Reading an antibody interface on a COX assembly protein

The binder covers a mostly helical surface of a COX assembly mitochondrial protein from Zingiberales, where glutamates and arginines lie among small and nonpolar side chains. Every structure and verdict here comes from a model's prediction, not from an experiment.

Target: MGIEEGGGGASVAIPSGCGSLHRALLECHRRAGDPRQRSVLCRHLNRSLAECVVAECCPEESEAVRSLCSSAGTALKRSQCQRAQLALSVCLSSHQLPDS

Starting antibody Fv: VH: EVQLQQSGPELVQPGASVKISCKTSGYDISRLTLHWVKQSHGKSLEWIGGIFPKVDATSYKQSFKDKATLTVDKSSSTAYMELNSLTSEDSAVYYCATQRHKYWGQGTLVTVSA VL: DILLTQSPAILSVSPGERVSFSCRASQSVYFRLHWFQQRINGSPRLLIEYTSSLQSGIPSRFSGSGSGTDFTLTINSVESEDIADYYCQQSEEYPVTFGSGTKLEIK

The predicted pose of the binder on its target:
Amino acid sequence: MGIEEGGGGASVAIPSGCGSLHRALLECHRRAGDPRQRSVLCRHLNRSLAECVVAECCPEESEAVRSLCSSAGTALKRSQCQRAQLALSVCLSSHQLPDS
Amino acid sequence: EVQLQQSGPELVQPGASVKISCKTSGYDISRLTLHWVKQSHGKSLEWIGGIFPKVDATSYKQSFKDKATLTVDKSSSTAYMELNSLTSEDSAVYYCATQRHKYWGQGTLVTVSA
Amino acid sequence: DILLTQSPAILSVSPGERVSFSCRASQSVYFRLHWFQQRINGSPRLLIEYTSSLQSGIPSRFSGSGSGTDFTLTINSVESEDIADYYCQQSEEYPVTFGSGTKLEIK
């Protein structure tokens, strides 16, 4: 199964920059055969696709979270991380990402 | 589509400070994440830090926390990096770049006289 | 900080040859590995994002592969305009880090 054509009412619009990851995930699912094998064998591809979609949809917010939430630290750094996480959550909501 | 125009070369004395500008066009600087990168002669690229206007935050690599200061002037659409207490080890080309390092300025050569 | 080791330091090939650039990470960066080209006197230029996603305007002769700690940039048929330094970059963990670079030369 190649790139999803956008069938079904809740289908995800995969950003063009994430297409190769999407195709790799679909091929992994096809080869795995059953849901348990898919959850194990394709886990890293699924994570990578999700992270790619987030980065393409909300690049500034995604980078801020990764930069500001990577250090243990002062009250200021924790506050900046929390603000970044909120900003990312708001951005993701505005893009109406699929229920995942 | 985003264009980053950096200030020209600087020749400075040890112990001095320098302020490099990065003027943006084609995007709202108050929402534009900007990164700063150092490239010493014959060496690789080294991330200095980034400014994240949407969350009013700045992040620095630990080795640059006391060396560099990143700011943005929204009225002129210009980001700045100030380097203090310059030594010969600070001689390098400095770049500004957008989120995910997608668009880069042309670079600013800083030479600290020996 | 995650160390990225690129090998070899210099690749010298003839026009039309296939060439591969290696990048190894000191710990897993999953798929957050990106490739940049820097021509002499130029700024870095993003070629490939997330291991294998070719950026707009980059020739299809460029491709990327790998995962975890081992990554490869490939040029199927080298052209003279490809003379440059090539850097990998990881964005899994801040500070983001770059590899030491590989210089491509044409014989």

Numbering runs sequentially along each chain. Binder residues carry VH or VL; all others belong to the target. Each design is built on and compared with the baseline, the best design so far.

1. Problem: VH Phe52 rests on Glu63, Ala64 and Ser67, and VL Phe31 on Leu21 and Ser48. Is VH Phe52→Leu/VL Phe31→Tyr favourable for binding? Solution: No, it is predicted to be strongly unfavourable. The model cannot place the binder reliably. Losing one ring or adding a hydroxyl to the other may spoil the fit.

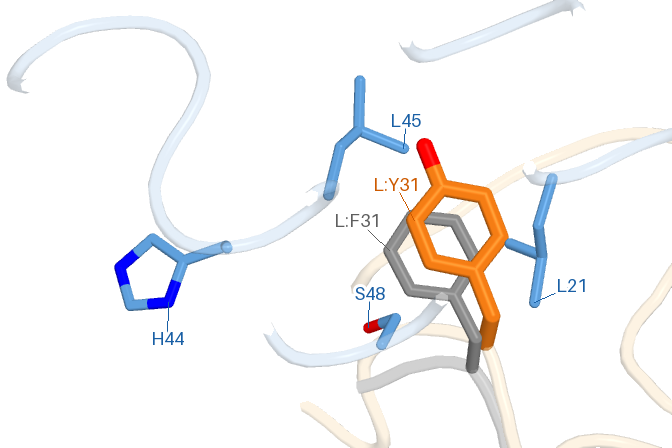
VL Phe31→Tyr beside Leu21, His44, Leu45 and Ser48, with the old side chain gray, the new orange and the target blue. These views use one predicted model apiece and draw its polar contacts as dashes; only those that persist from model to model count as bonds in the text.

2. Problem: VH Tyr27 hydrogen-bonds to Glu60, which VH Arg31 only grazes. Does VH Tyr27→Lys/Arg31→Leu favour or disfavour binding? Solution: It is predicted to do neither, and the baseline stands. The lysine just brushes Glu60 and the leucine finds no steady partner. VH Gln99 gains a hydrogen bond to Glu60, perhaps compensating.

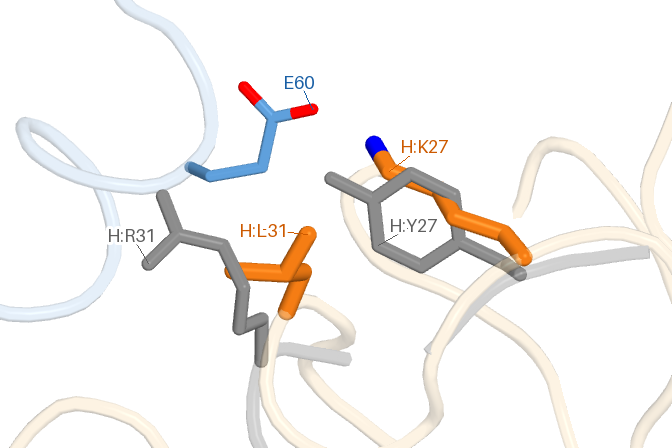
VH Tyr27→Lys/Arg31→Leu near Glu60, with the old binder laid onto the new pose.

3. Problem: Besides those Glu60 contacts, VH Val55 lies against Arg83 and Ala84, with a backbone bond to Arg83, and VL Tyr30 hydrogen-bonds to Arg47. Does VH Tyr27→Thr/Arg31→Lys/Val55→Thr/VL Tyr30→Phe strengthen or weaken the grip? Solution: The predicted grip weakens greatly, and no dependable pose emerges. A more polar VH 55 or the missing VL 30 hydroxyl could be responsible, but neither is tested alone.

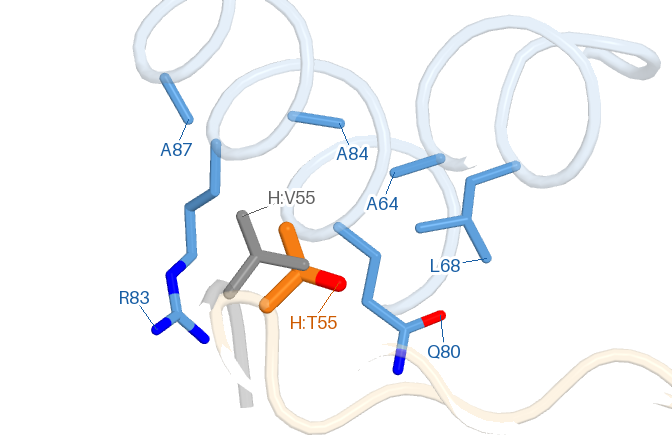
VH Val55→Thr among Ala64, Leu68, Gln80, Arg83, Ala84 and Ala87.

4. Problem: VH Arg31 grazes Glu60, while VH Arg100 forms a salt bridge with Glu56, bonds to the Ala55 backbone and touches Pro59 and Glu63. Is VH Arg31→Lys/Arg100→Lys favourable? Solution: Yes, by prediction, and it becomes the baseline. VH Lys100 keeps the salt bridge and a backbone bond to Glu63, while VH Lys31 remains peripheral. VH Thr33 replaces VH Tyr27 in bonding to Glu60. A slimmer positive side chain may let the loops settle better.

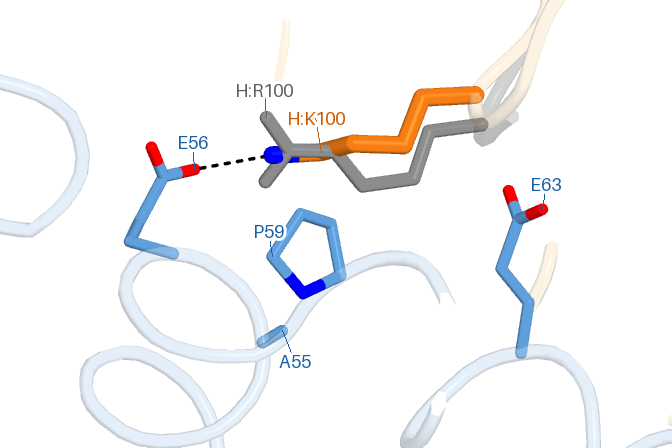
VH Arg100→Lys beside Ala55, Glu56, Pro59 and Glu63.

5. Problem: VH Lys100 pairs with Glu56, VL Phe31 touches Leu21, VL Tyr50 covers Cys52, and VL Ser91 skims Arg66. Does VH Lys100→Arg/VL Phe31→Met/Tyr50→Asn/Ser91→Thr favour binding? Solution: It disfavours predicted binding. The salt bridge disappears, the methionine and asparagine make no lasting contact, and the threonine still skims Arg66. VL contacts with Gly17 and Ser20 also go, suggesting that the two rings help seat this chain.

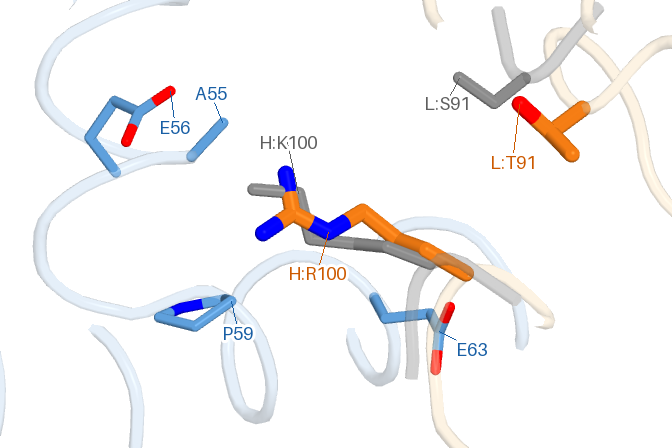
VH Lys100→Arg/VL Ser91→Thr, shown with Ala55, Glu56, Pro59 and Glu63.

6. Problem: VH Thr33 and VH Gln99 hydrogen-bond to Glu60, VL Phe31 touches Leu21, and VL Arg32 lies against Arg66 despite their like charges. What does VH Thr33→Arg/Gln99→Glu/VL Phe31→Tyr/Arg32→Thr do to the grip? Solution: It weakens it sharply in the model, leaving the pose uncertain. Repulsion between the new glutamate and Glu60 is one plausible cause among several.

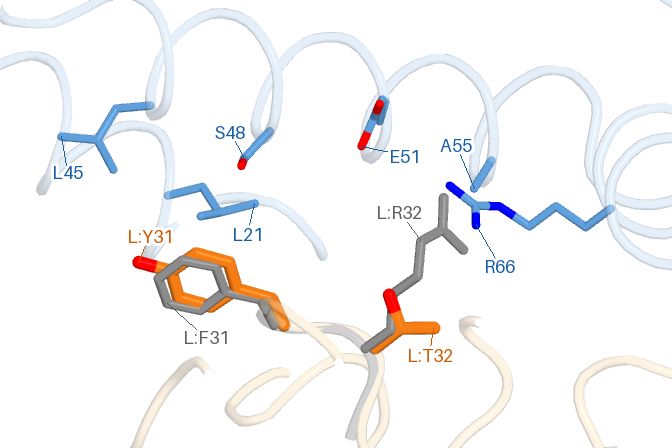
VL Phe31→Tyr/Arg32→Thr laid onto the earlier pose, near Leu21, Ser48, Glu51 and Arg66.

7. Problem: VH Phe52 rests on Glu63, Ala64 and Ser67, and VH Ala57 nestles against Leu68 and Gln80. Is VH Phe52→Lys/Ala57→Glu a favourable change? Solution: No, the prediction is far poorer, with no trustworthy placement. Burying charges where nonpolar groups sat is probably costly, even with glutamates near the lysine.

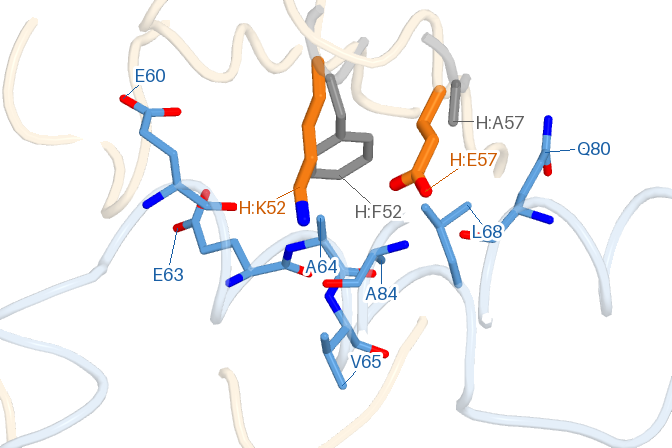
VH Phe52→Lys/Ala57→Glu laid onto the earlier pose, near Glu63, Ala64, Leu68 and Gln80.

8. Problem: VH Ala57 meets Leu68 and Gln80, and VH Lys100 meets Glu56 and Glu63. Does VH Ala57→His/Lys100→Arg favour or disfavour binding? Solution: It heavily disfavours modelled binding, and the binder has no clear position. Since the starting design accommodates that arginine, crowding by the histidine is the likelier cause.

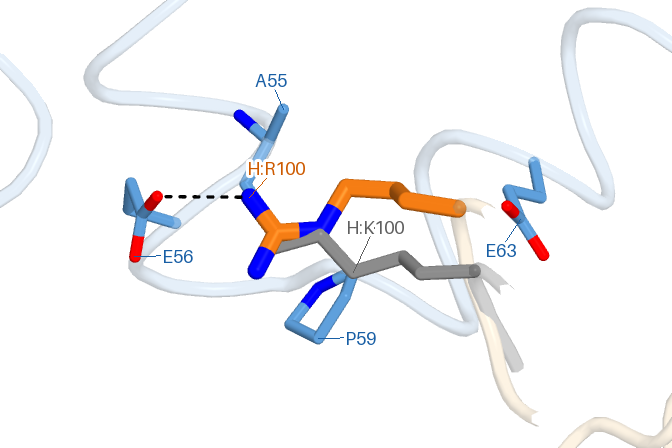
VH Lys100→Arg beside Ala55, Glu56, Pro59 and Glu63.

9. Problem: VH Thr33 bonds to Glu60, and VH Thr58 lightly touches Leu68 and Gln80. Does VH Thr33→Tyr/Thr58→Ala strengthen or weaken the grip? Solution: It strengthens the predicted grip, giving a new baseline. The tyrosine keeps a backbone bond to Glu60, spreads over Glu60, Glu63 and Ala64, and hydrogen-bonds to Ser67. VH Phe52 shifts toward Glu60 and Glu61, while the alanine stays marginal. Broader coverage of the helix probably helps, though the mutations are not separated.

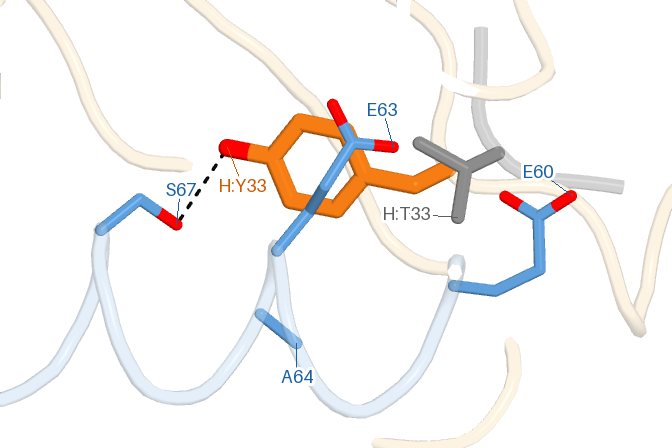
VH Thr33→Tyr beside Glu60, Glu63, Ala64 and Ser67.

10. Problem: VH Phe52 covers Glu60, Glu61 and Ala64, and VH Lys54 pairs with Glu61. VL Arg32 pairs with Glu51 beside Arg66, and VL Ser52 brushes Ser20. Is VH Phe52→Leu/Lys54→Asn/VL Arg32→Asp/Ser52→Thr favourable? Solution: No, it is computed to be very unfavourable. The leucine and threonine keep the old contacts, but the asparagine loses Glu61. The aspartate pairs with Arg66 yet faces the like charge of Glu51, and VL Glu92 loses its own Arg66 bridge. The new charge pair seems a poor trade.

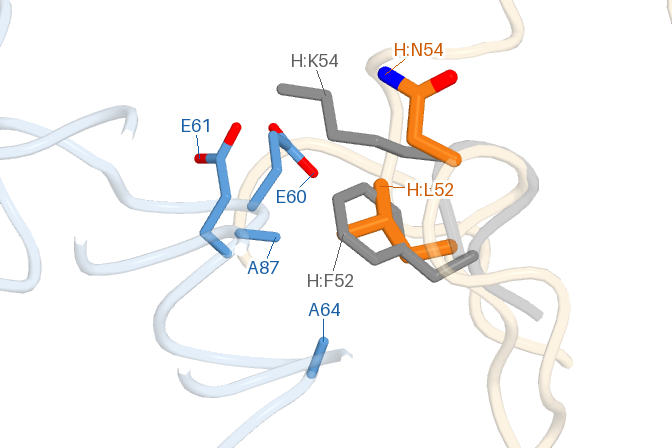
VH Phe52→Leu/Lys54→Asn beside Glu60, Glu61, Ala64 and Ala87.

11. Problem: VH Leu32 hardly reaches Glu60, and VH Lys54 pairs with Glu61. Does VH Leu32→His/Lys54→Tyr favour binding? Solution: It is expected to disfavour it. The histidine hydrogen-bonds to Glu60 and the tyrosine reaches Ala87, but the salt bridge goes and VH Tyr33 no longer packs against Glu60. These losses apparently outweigh the gains.

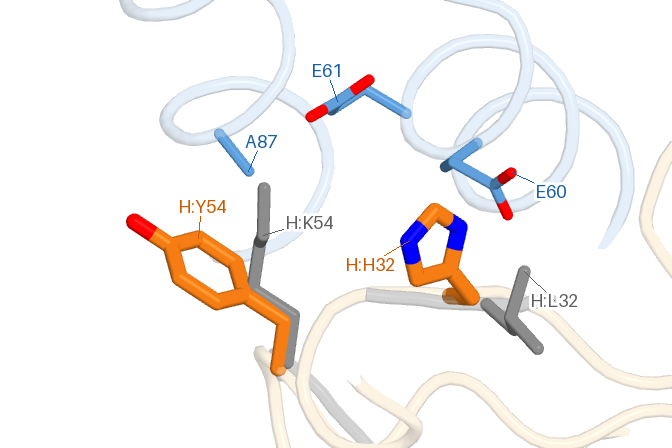
VH Leu32→His/Lys54→Tyr beside Glu60, Glu61 and Ala87.

12. Problem: VH Tyr33 spans Glu60, Glu63, Ala64 and Ser67, and VL Phe31 lies on Leu21, Leu45 and Ser48. How does VH Tyr33→Arg/VL Phe31→Lys affect the grip? Solution: The modelled grip is much weaker, and no convincing complex forms. Flexible, charged side chains probably replace these rings poorly, especially against leucines.

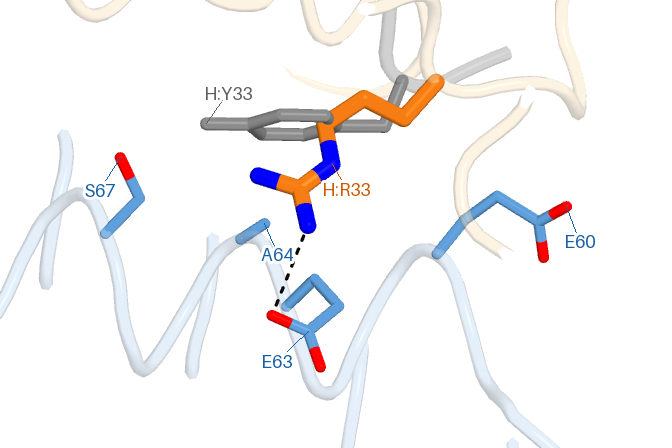
VH Tyr33→Arg beside Glu60, Glu63, Ala64 and Ser67.

13. Problem: VH Phe52 covers Glu60, Glu61 and Ala64, VH Ser59 bonds to the Ser67 backbone, VL Thr51 has no steady contact, and VL Glu92 pairs with Arg66. Is VH Phe52→Tyr/Ser59→Ala/VL Thr51→Ile/Glu92→Asp favourable? Solution: Yes, it is predicted to be favourable and becomes the baseline. The tyrosine stays on Glu60 and Ala64, the alanine rests on Ser67, the isoleucine stays clear, and the aspartate keeps both salt bridge and backbone bond to Arg66. VH Gln99 gains a hydrogen bond to Glu60 as VH Tyr33 loses one. These contacts do not clearly explain the gain.

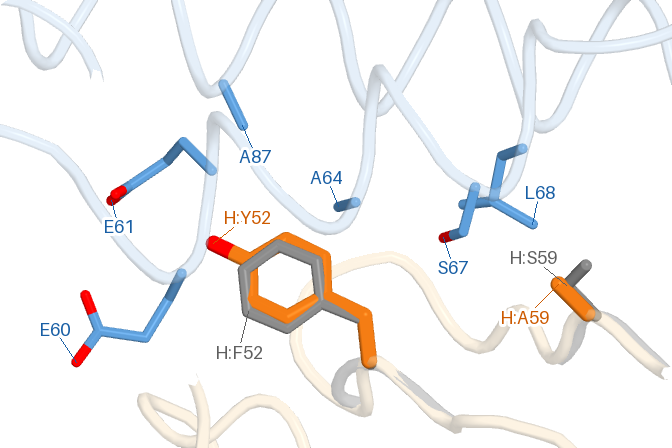
VH Phe52→Tyr/Ser59→Ala beside Glu60, Glu61, Ala64, Ser67 and Leu68.

14. Problem: VH Ala59 rests on Ser67, and VH Lys100 contacts Glu56, Pro59 and Glu63. Does VH Ala59→Gly/Lys100→His favour or disfavour binding? Solution: It disfavours binding in the prediction. Glycine barely reaches Ser67, and histidine touches Pro59 and Glu63 without the Glu56 bridge. VH Gln99 also releases Glu60. Histidine, shorter and mostly uncharged, probably cannot stand in for lysine.

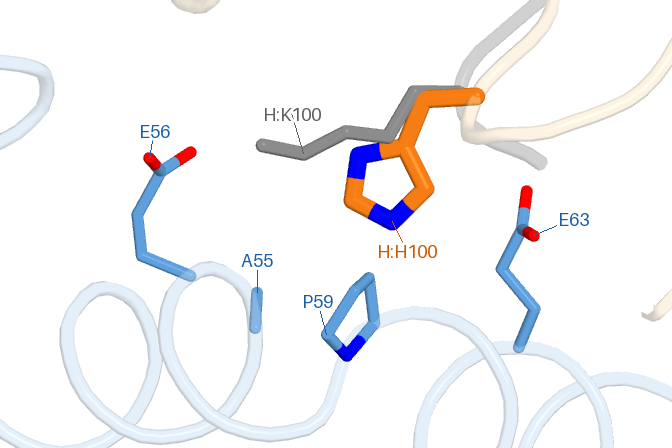
VH Lys100→His beside Ala55, Glu56, Pro59 and Glu63.

15. Problem: VL Ser53 touches Gly17, and VL Tyr94 lies across Arg66 and Ser67. Does VL Ser53→Gly/Tyr94→Glu strengthen or weaken the grip? Solution: It weakens the computed grip considerably. The glycine only skims Gly17, and the glutamate hydrogen-bonds to Ser67 without pairing with Arg66. VH Ala59 loses Ser67, and VL Tyr50 its bond to Glu56. A ring seems to suit this spot better than an added charge.

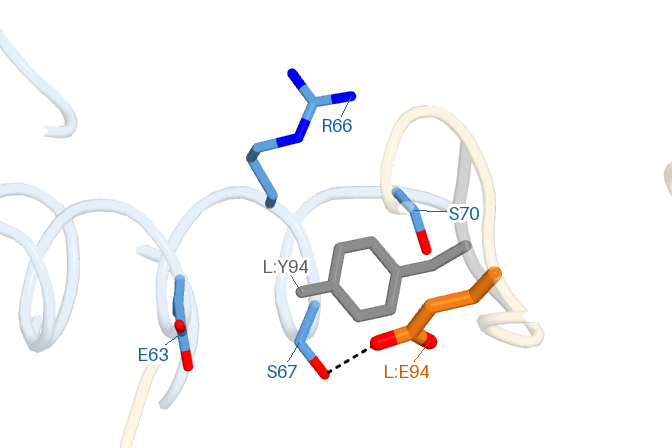
VL Tyr94→Glu beside Glu63, Arg66, Ser67 and Ser70.

16. Problem: VH Tyr33 covers Glu60, Glu63 and Ala64 and bonds to Ser67, while VH Lys100 pairs with Glu56. Is VH Tyr33→Trp/Lys100→Leu favourable? Solution: No, it is predicted to be markedly unfavourable. Tryptophan still lies on the helix but lacks the Ser67 bond, and leucine touches only Glu63. The hydrogen bonds from VH His35 to Glu63 and VH Gln99 to Glu60 also break. Nonpolar bulk likely leaves this acidic patch short of partners.

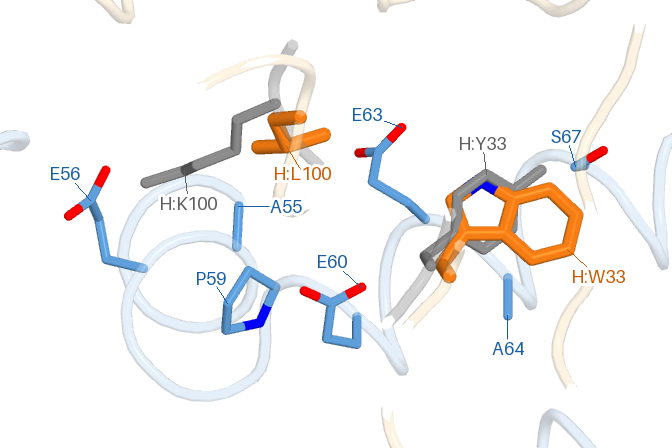
VH Tyr33→Trp/Lys100→Leu among Glu56, Pro59, Glu60, Glu63, Ala64 and Ser67.

Design 13 is the best overall, with a confidently modelled interface and predicted binding far better than the start. It carries VH Arg31→Lys/Thr33→Tyr/Phe52→Tyr/Thr58→Ala/Ser59→Ala/Arg100→Lys and VL Thr51→Ile/Glu92→Asp.

Final design: VH: EVQLQQSGPELVQPGASVKISCKTSGYDISKLYLHWVKQSHGKSLEWIGGIYPKVDAAAYKQSFKDKATLTVDKSSSTAYMELNSLTSEDSAVYYCATQKHKYWGQGTLVTVSA VL: DILLTQSPAILSVSPGERVSFSCRASQSVYFRLHWFQQRINGSPRLLIEYISSLQSGIPSRFSGSGSGTDFTLTINSVESEDIADYYCQQSDEYPVTFGSGTKLEIK

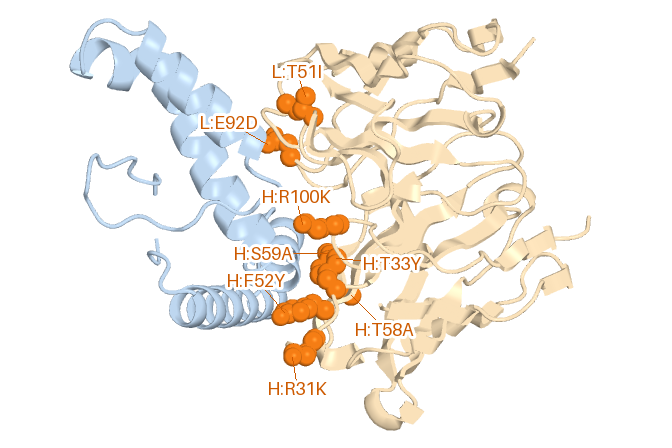
The final complex, with the target pale blue, the binder pale orange and side chains that differ from the start as orange spheres.

What does this target want? The predictions favour tyrosines at VH 33 and VH 52 over the helix from Glu60 to Ser67, with VH His35 and VH Gln99 hydrogen-bonding to Glu63 and Glu60. They favour lysine at VH 100 for Glu56, arginine at VL 32 for Glu51, and an acid at VL 92 for Arg66. Compact nonpolar side chains suit VH 55, VH 57 and VH 59, against Arg83, Leu68 and Ser67 respectively. Rings suit VL 31 near Leu21, VL 50 on Cys52, and VL 94 across Arg66 and Ser67.

The predictions argue against replacing those rings with charged side chains, enlarging VH 57, or removing the charge at VH 100. Because every design combines mutations, each single-position preference remains an inference.